# Swap by swap: a minibinder for gamma-glutamylcyclotransferase

The target is gamma-glutamylcyclotransferase from Oscillospiraceae.

Target sequence: MSFYIAYGSNLNLEQMALRCPGAKPAGAGALSGYRLAFRGAARGYYLTLLPKPEGSVPIGIWEVTPENLEKLEEYEGYPEFYYKTELDVSFKDSSTGESRRERALIYIMRESYGPGAPTEEYYQGCLEGFRSFGLDTAGLEEAYREVTD

Starting binder: VSEEAERAVREAVVRLIIALRQGRDGSELERAFAEKHPEGRLELAKILNEYAQSEEKLRELLRENGIEISPEEVEALKKRVDRLKDRLLAGTAI

Backbone model:
């Protein structure tokens, strides 16, 4: 598998370059039927996807190596913190501007975790990533307000 | 980052690499650094990555601290430095 879906801090180009050397941005798109939320526990609070039939989450797509896939499992605390699955995703190719549809890997946090506020550093890193991929930040900002207001 | 945080990162890099060379996992030093200089965590990971990718930089750092290292030891150390970098970056992904 060559494609990976990011919706949080792995949209951050500097952080992803450190985590997954050789990964390349492929484009941007959206996932229907979800909303962003901050959830976690003692290890910290991070982004995940929760079902929302009318919702949509902006995403970035990466081309990743087999070595990158191994590192992502570690970074995501797989399988205890996040589980992984594959989705067919449509996105706008960043180099050609054309729509593509690919099978891509995504991590989603296990349902046993609950809401809570991330660090400011984590949140700002996610905002930077959204801006780098040209993604609308409204959903991210709303998720943050839900755990900080 | 502040000048204080930047100096602290440089000191932490040296202490962590030497600890890893000695067979320690570096967790206590890493935690102490993160508590005092949380905004330096990404810079620490960035510099550790440079050492994980360069045998020459590792040898130079060790030699500056009076330590000579074999080619086999260098490769093992690079892997340990890379794992420490990965731990610094864990829990912030997605």
């Amino acid at each position: 598998m060559s494609f990976y879906i990011a919706y949080g801090s792995n949209l951050n180009l500097e952080q992803m370059a450190l985590r997954c050397p050789g990964a390349k941005p492929a484009g941007a798109g959206a996932l229907s039927g979800y909303r962003l939320a901050f959830r976690g526990a003692a290890r910290g609070y991070y982004l995940t996807l929760l079902p929302k039939p009318e919702g949509s989450v902006p995403i970035g797509i990466w081309e990743v190596t087999p070595e990158n896939l191994e590192k992502l499992e570690e970074y995501e605390g797989y399988p205890e913190f996040y589980y992984k699955t594959e989705l067919d995703v449509s996105f706008k190719d960043s180099s050609t501007g054309e729509s593509r549809r690919e099978r891509a890997l995504i991590y989603i946090m296990r349902e046993s975790y609950g809401p809570g506020a991330p660090t400011e550093e984590y949140y700002q890193g996610c905002l930077e990533g959204f801006r780098s991929f040209g993604l609308d930040t409204a959903g991210l900002e709303e998720a943050y307000r839900e755990v900080t207001d | 980052v502040s000048e204080e945080a930047e100096r602290a990162v440089r000191e932490a890099v040296v202490r962590l690499i030497i600890a890893l060379r000695q067979g320690r996992d570096g967790s206590e030093l890493e935690r102490a650094f993160a508590e005092k200089h949380p905004e330096g965590r990404l810079e620490l990971a960035k510099i550790l990555n440079e050492y994980a990718q360069s045998e020459e930089k590792l040898r130079e750092l060790l030699r500056e601290n009076g330590i000579e290292i074999s080619p086999e030891e260098v490769e093992a150390l690079k892997k340990r430095v890379d794992r420490l970098k990965d731990r610094l970056l864990a829990g912030t992904a997605i």

All structures and binding outcomes here are computed predictions, not measurements.

## 1. What does A93->G do?

The reference, meaning the best design so far, is the starting binder. Its A93, in the C-terminal tail, rests against target R19 and Y75 and hydrogen-bonds to S9 through its backbone.

Result: The swap is predicted to be harmless, and the reference stays. G93 gives up the packing but keeps the S9 bond and adds another to target Y122, so the methyl group seems dispensable.

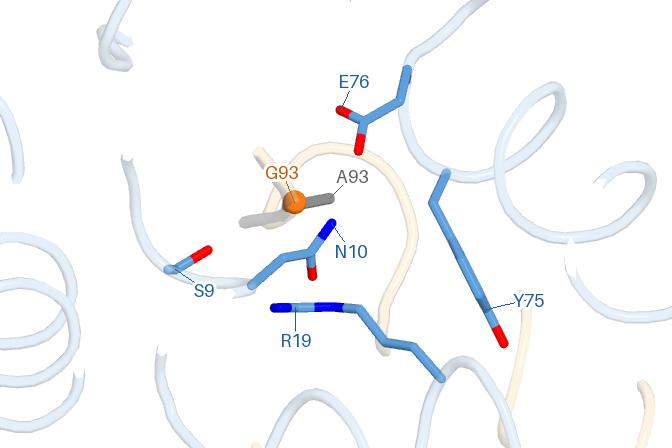
A93->G near target S9, R19 and Y75, with the old side chain gray, the new one orange and target residues blue. These views use one predicted model apiece and draw its polar contacts as dashes; the description keeps to bonds found in a majority of the models.

## 2. How do L42->R and A90->N fare together?

L42, in binder helix 3, packs against target Q15. A90, in the tail, touches target Y75.

Result: This mutant is expected to be a weaker binder and is dropped. It has no reliable modelled pose. Both swaps put polar groups at nonpolar contacts, and either could be responsible.

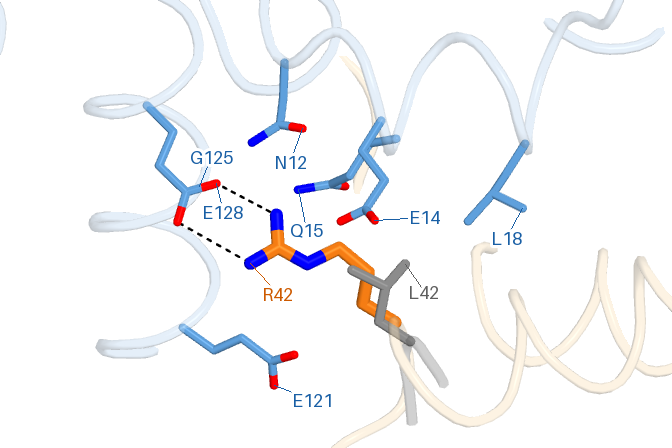
L42->R near target E14, Q15, L18 and E121.

## 3. What about L42->M with I94->L?

Binder L42 leans on target Q15. The terminal I94 nestles against target Y7, E76 and Y82, while its backbone bonds to G8, S9, N10 and E76.

Result: Predicted affinity is about unchanged, so neither swap is kept. M42 still meets Q15. L94 loses the Y7 packing but retains E76 and Y82, along with backbone bonds to G8 and S9. Similar hydrophobic side chains appear to do similar work.

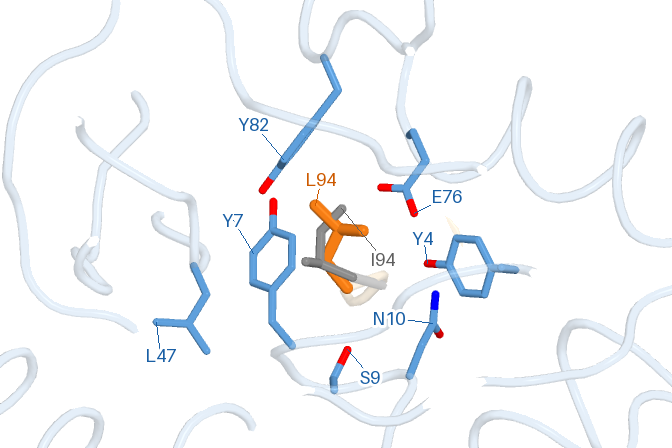
I94->L among target Y7, E76 and Y82.

## 4. Does R41->K matter?

R41, in binder helix 3, makes no lasting contact with the target.

Result: The mutant is expected to bind about as well as the reference, which stands. K41 makes no lasting contact either, and the positive charge is preserved.

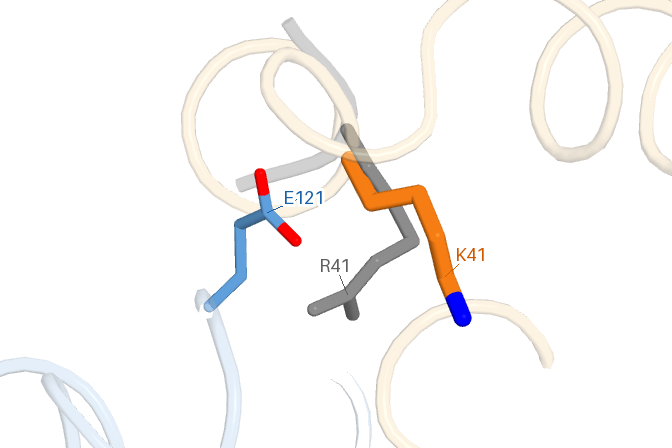
R41->K with target E121.

## 5. What happens with P38->Y?

P38 sits in a binder loop and only grazes target E121.

Result: No real change in affinity is predicted, and the swap is left behind. Y38 merely brushes target Y46, apparently too lightly for its ring to matter.

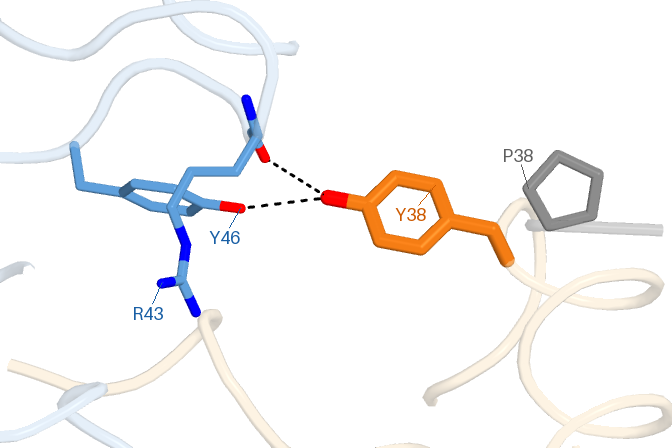
P38->Y near target R43 and Y46, with the old binder laid onto the new pose.

## 6. What do L89->K and I94->L do as a pair?

L89, in binder helix 5, packs against target L18, R19 and Y75, and its backbone bonds to R19. Binder I94 lies against target Y7, E76 and Y82.

Result: The pair is expected to reduce affinity sharply and is discarded. No dependable pose emerges. Since I94->L was tolerated in mutant 3, suspicion falls on K89, which would bring a positive charge into a greasy contact beside target R19.

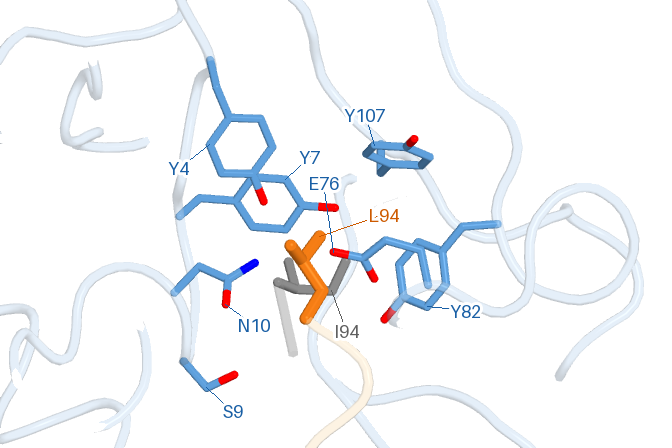
I94->L near target Y7, N10, E76 and Y82.

## 7. How does D86->E with I94->V compare?

D86, in binder helix 5, touches target K71 and Y75, with a salt bridge to the first and a hydrogen bond to the second; the like-charged E74 is close by. Binder I94 packs on target Y7, E76 and Y82.

Result: This mutant is predicted to bind better and becomes the reference. E86 keeps the salt bridge but loses the Y75 hydrogen bond. V94 packs against target Y7, L47 and Y82, and binder G91 gains a backbone bond to Y75. The smaller valine may let the tail settle more comfortably, though neither swap is tested alone.

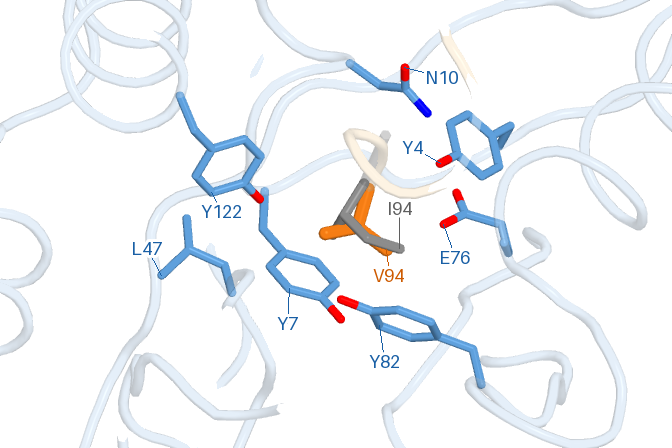
I94->V among target Y7, L47, E76 and Y82.

## 8. What is the effect of K46->I?

K46, in binder helix 3, lies against target E14 and forms a salt bridge with it.

Result: The swap is expected to hurt, so lysine stays. I46 still touches E14 but cannot pair with its charge, which probably explains the decline.

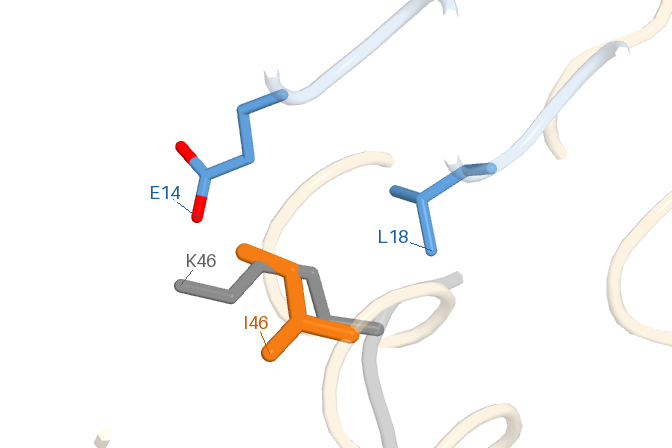
K46->I beside target E14 and L18.

## 9. Where does L42->P lead?

Binder L42 supplies helix 3's contact with target Q15.

Result: A much weaker binder is predicted, with no trustworthy pose, and the reference holds. Proline lacks the backbone NH used in helical hydrogen bonding, so it may distort the helix as well as removing leucine's packing.

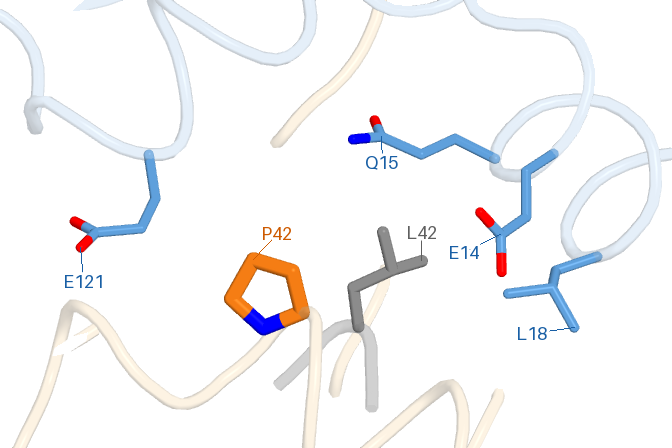
L42->P near target Q15, L18 and E121.

## 10. What comes of E39->N and L42->I?

E39, in a binder loop, makes only glancing contact with target E121. Binder L42 sits against target Q15.

Result: Together they are expected to enhance affinity, and both enter the reference. N39 touches E121 and hydrogen-bonds to the backbone of target E120 and E121. I42 packs on both Q15 and E121, and the backbones of binder R41 and I42 bond to E121. A neutral amide plausibly suits this acidic patch better than glutamate, but this mutant cannot divide the credit.

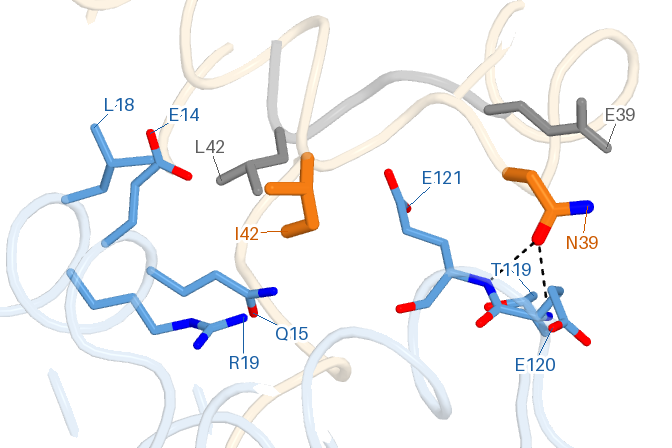
L42->I and E39->N near target Q15, E120 and E121.

## 11. How does T92->G play out?

T92, in the binder's tail, packs on target Y46 and Y122. It hydrogen-bonds to R19, and its backbone bonds to S9 and R19.

Result: The swap is predicted to be helpful and is carried forward. G92 trades those contacts for backbone bonds to target Y75 and Y122, while binder A93 gains bonds to target E76 and the backbone of S9. Glycine's small size and flexibility probably let the tail line up its backbone with these partners.

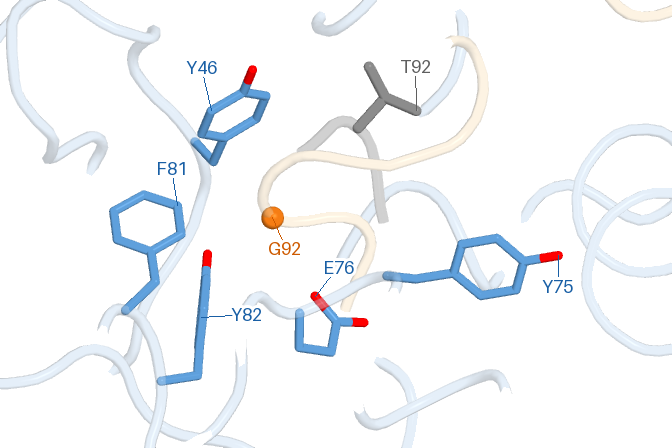
T92->G near target Y46, Y75 and E76, with the old binder laid onto the new pose.

## 12. What if L89->Y joins V94->T?

Binder L89 rests on target L18, R19 and Y75. Binder V94 fits against target Y7, L47 and Y82.

Result: The mutant is predicted to bind far worse and is set aside. Its placement is too uncertain to read contacts from. Tyrosine may be too bulky at 89, or threonine's hydroxyl may be ill suited to valine's hydrophobic surroundings.

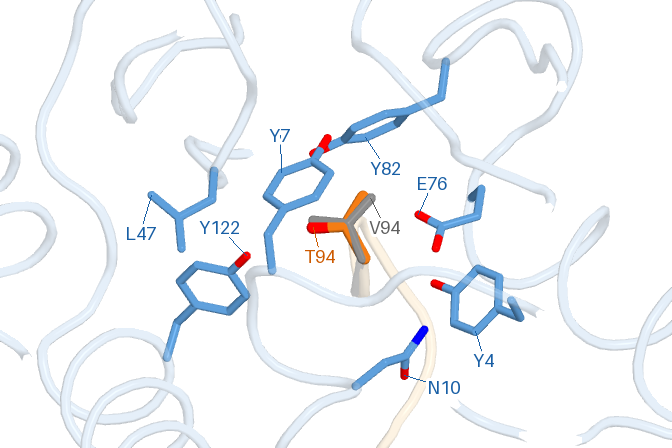
V94->T among target Y7, L47 and Y82.

## 13. And L89->M with G92->A?

Binder L89 contacts target L18, R19 and Y75. Binder G92 bonds through its backbone to target Y75 and Y122.

Result: A large drop in affinity is expected, so the reference is unchanged. M89 reaches target Q15 but leaves Y75. A92 packs on target Y46, F81 and Y82 but loses the Y122 bond. Either loss could matter, and the new packing does not appear to compensate.

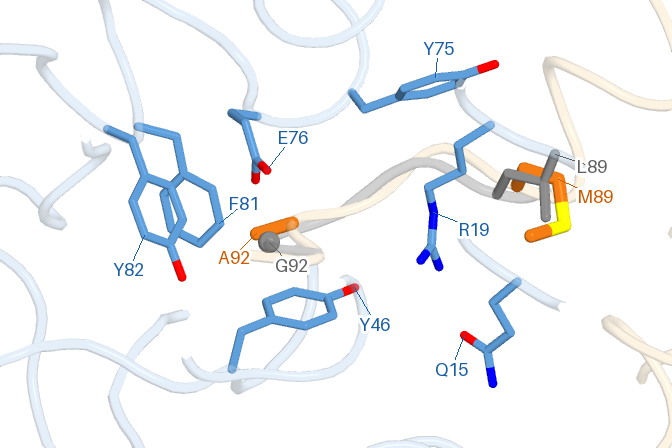
G92->A and L89->M with target Q15, R19, Y46, Y75 and F81.

## 14. What follows from K46->Y and A93->I?

Binder K46 pairs with target E14. Binder A93 touches target R19, and its backbone bonds to S9, E76 and Y122.

Result: The combination is predicted to be very harmful and is not kept. The binder's new Y46 touches target L18, with no salt bridge to E14. I93 packs on Y75 and loses the E76 bond, while binder N39 lets go of target E120 and E121. The missing salt bridge echoes mutant 8, and extra bulk at 93 may add to the cost.

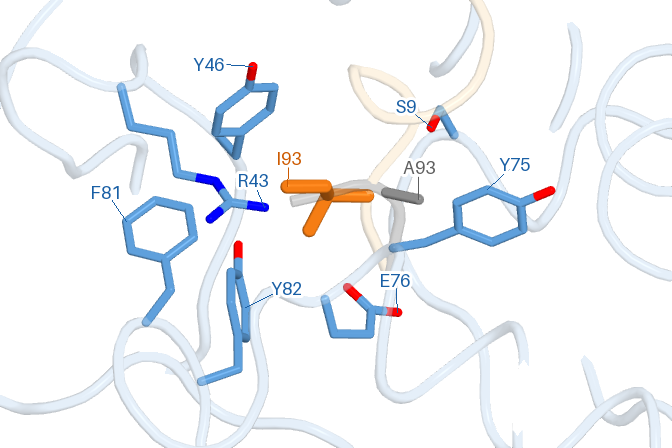
A93->I near target S9, Y75 and E76.

## 15. How do R83->D and V94->F compare with the reference?

R83, in binder helix 5, forms a salt bridge with target E74. Binder V94 packs on target Y7, L47 and Y82, with backbone bonds to Y7, G8 and E76.

Result: This is expected to be a far weaker binder, and both swaps are dropped. D83 has no stable target contact. F94 loses the L47 packing and the bonds to Y7 and E76, and binder G92 loses its backbone bonds to the target. Charge reversal and a ring that displaces the tail are both plausible causes.

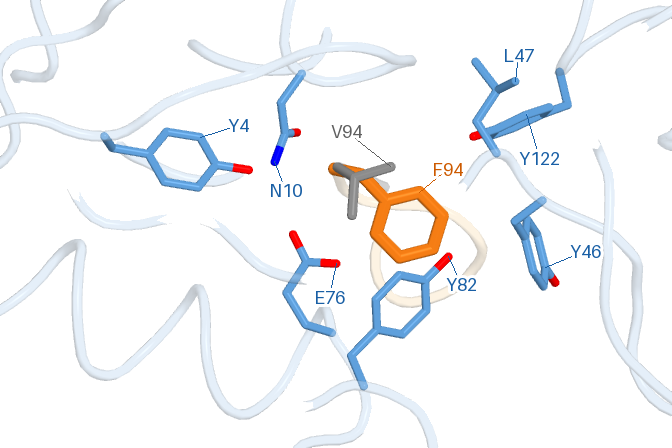
V94->F among target L47, E76 and Y82.

## 16. What does going back with I42->L do?

Binder I42 packs against target Q15 and E121. This swap restores the starting residue while leaving binder N39 in place.

Result: The reversal is expected to reduce affinity, so isoleucine remains. L42 keeps the Q15 contact and the backbone bond to E121 but no longer packs on E121, and N39 loses its bond to target E120. Isoleucine thus appears to contribute in its own right, perhaps because branching near the backbone fits this spot.

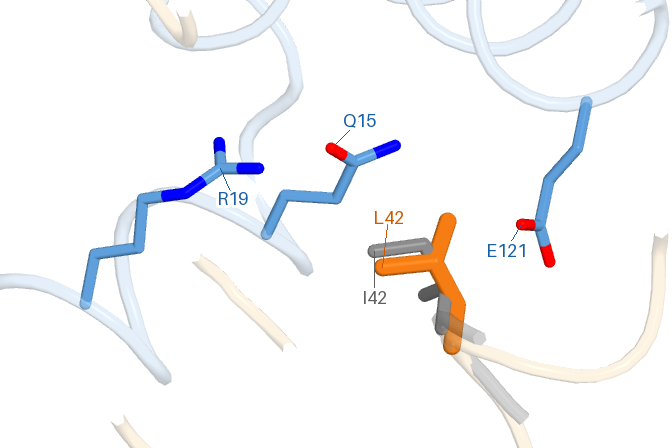
I42->L beside target Q15, R19 and E121.

## 17. What difference does G92->P make?

Binder G92 meets target Y75 and Y122 through backbone hydrogen bonds alone.

Result: Proline is predicted to bind worse, and glycine is retained. P92 packs on target Y46, F81 and Y82, but the backbone bonds vanish, as does the salt bridge from binder R83 to target E74. A rigid residue with no NH probably cannot follow glycine's path.

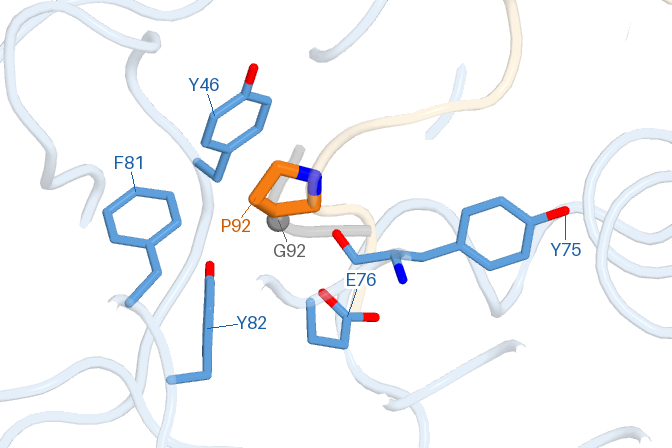
G92->P near target Y46, Y75, F81 and Y82.

## 18. What happens with G92->W?

Binder G92, bonded to target Y75 and Y122, has no side chain; tryptophan has the largest.

Result: The swap is expected to hurt badly and is discarded. W92 spreads over target R43, Y46, E76, G77, F81 and Y82, keeps the Y75 bond and adds one to Y82. However, the Y122 bond goes, and binder A90 and G91 lose their contacts with Y75. The ring seems to gain its packing at the expense of the tail's fit.

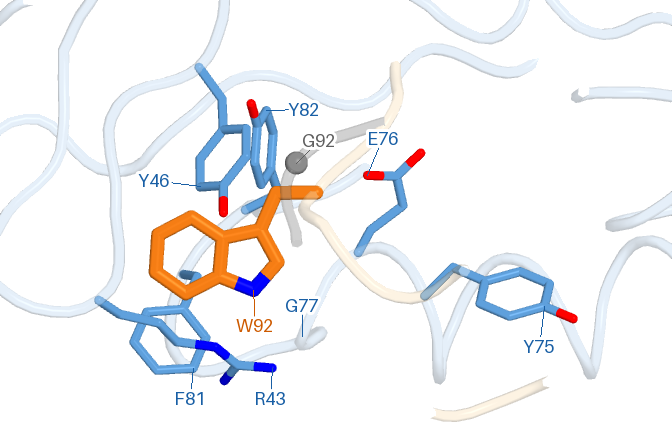
G92->W among target R43, Y46, E76, F81 and Y82.

## The best design

Mutant 11 is the best overall, carrying E39->N, L42->I, D86->E, T92->G and I94->V. Its modelled interface is confident, and it is predicted to bind far better than the starting design.

Final binder: VSEEAERAVREAVVRLIIALRQGRDGSELERAFAEKHPNGRIELAKILNEYAQSEEKLRELLRENGIEISPEEVEALKKRVDRLKERLLAGGAV

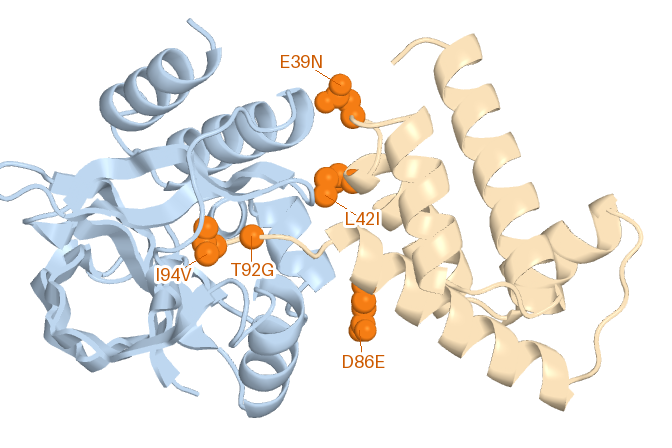
The whole final complex, with the target pale blue, the binder pale orange and the side chains that differ from the start as orange spheres.

## What this target wants

The predictions favor a slim binder tail whose backbone bonds to target Y7, G8, S9, Y46, Y75, E76 and Y122. That means glycine at 92, a small residue at 93, and a compact hydrophobic one such as valine at 94, against target Y7, L47 and Y82.

In binder helix 5, they favor leucine at 89, against target L18, R19 and Y75; every replacement fared much worse, though always alongside another swap. The best design also pairs E86 with target K71 and R83 with target E74.

In and around binder helix 3, they favor isoleucine at 42 against target Q15 and E121, lysine at 46 opposite target E14, and, less certainly, asparagine at 39 beside the target's acidic E120 and E121.

They argue against proline at 42 or 92, losing the charge at 46, and adding bulk to the tail. Against this target, extra side-chain packing appears to be a poor trade when it costs the tail its backbone hydrogen bonds.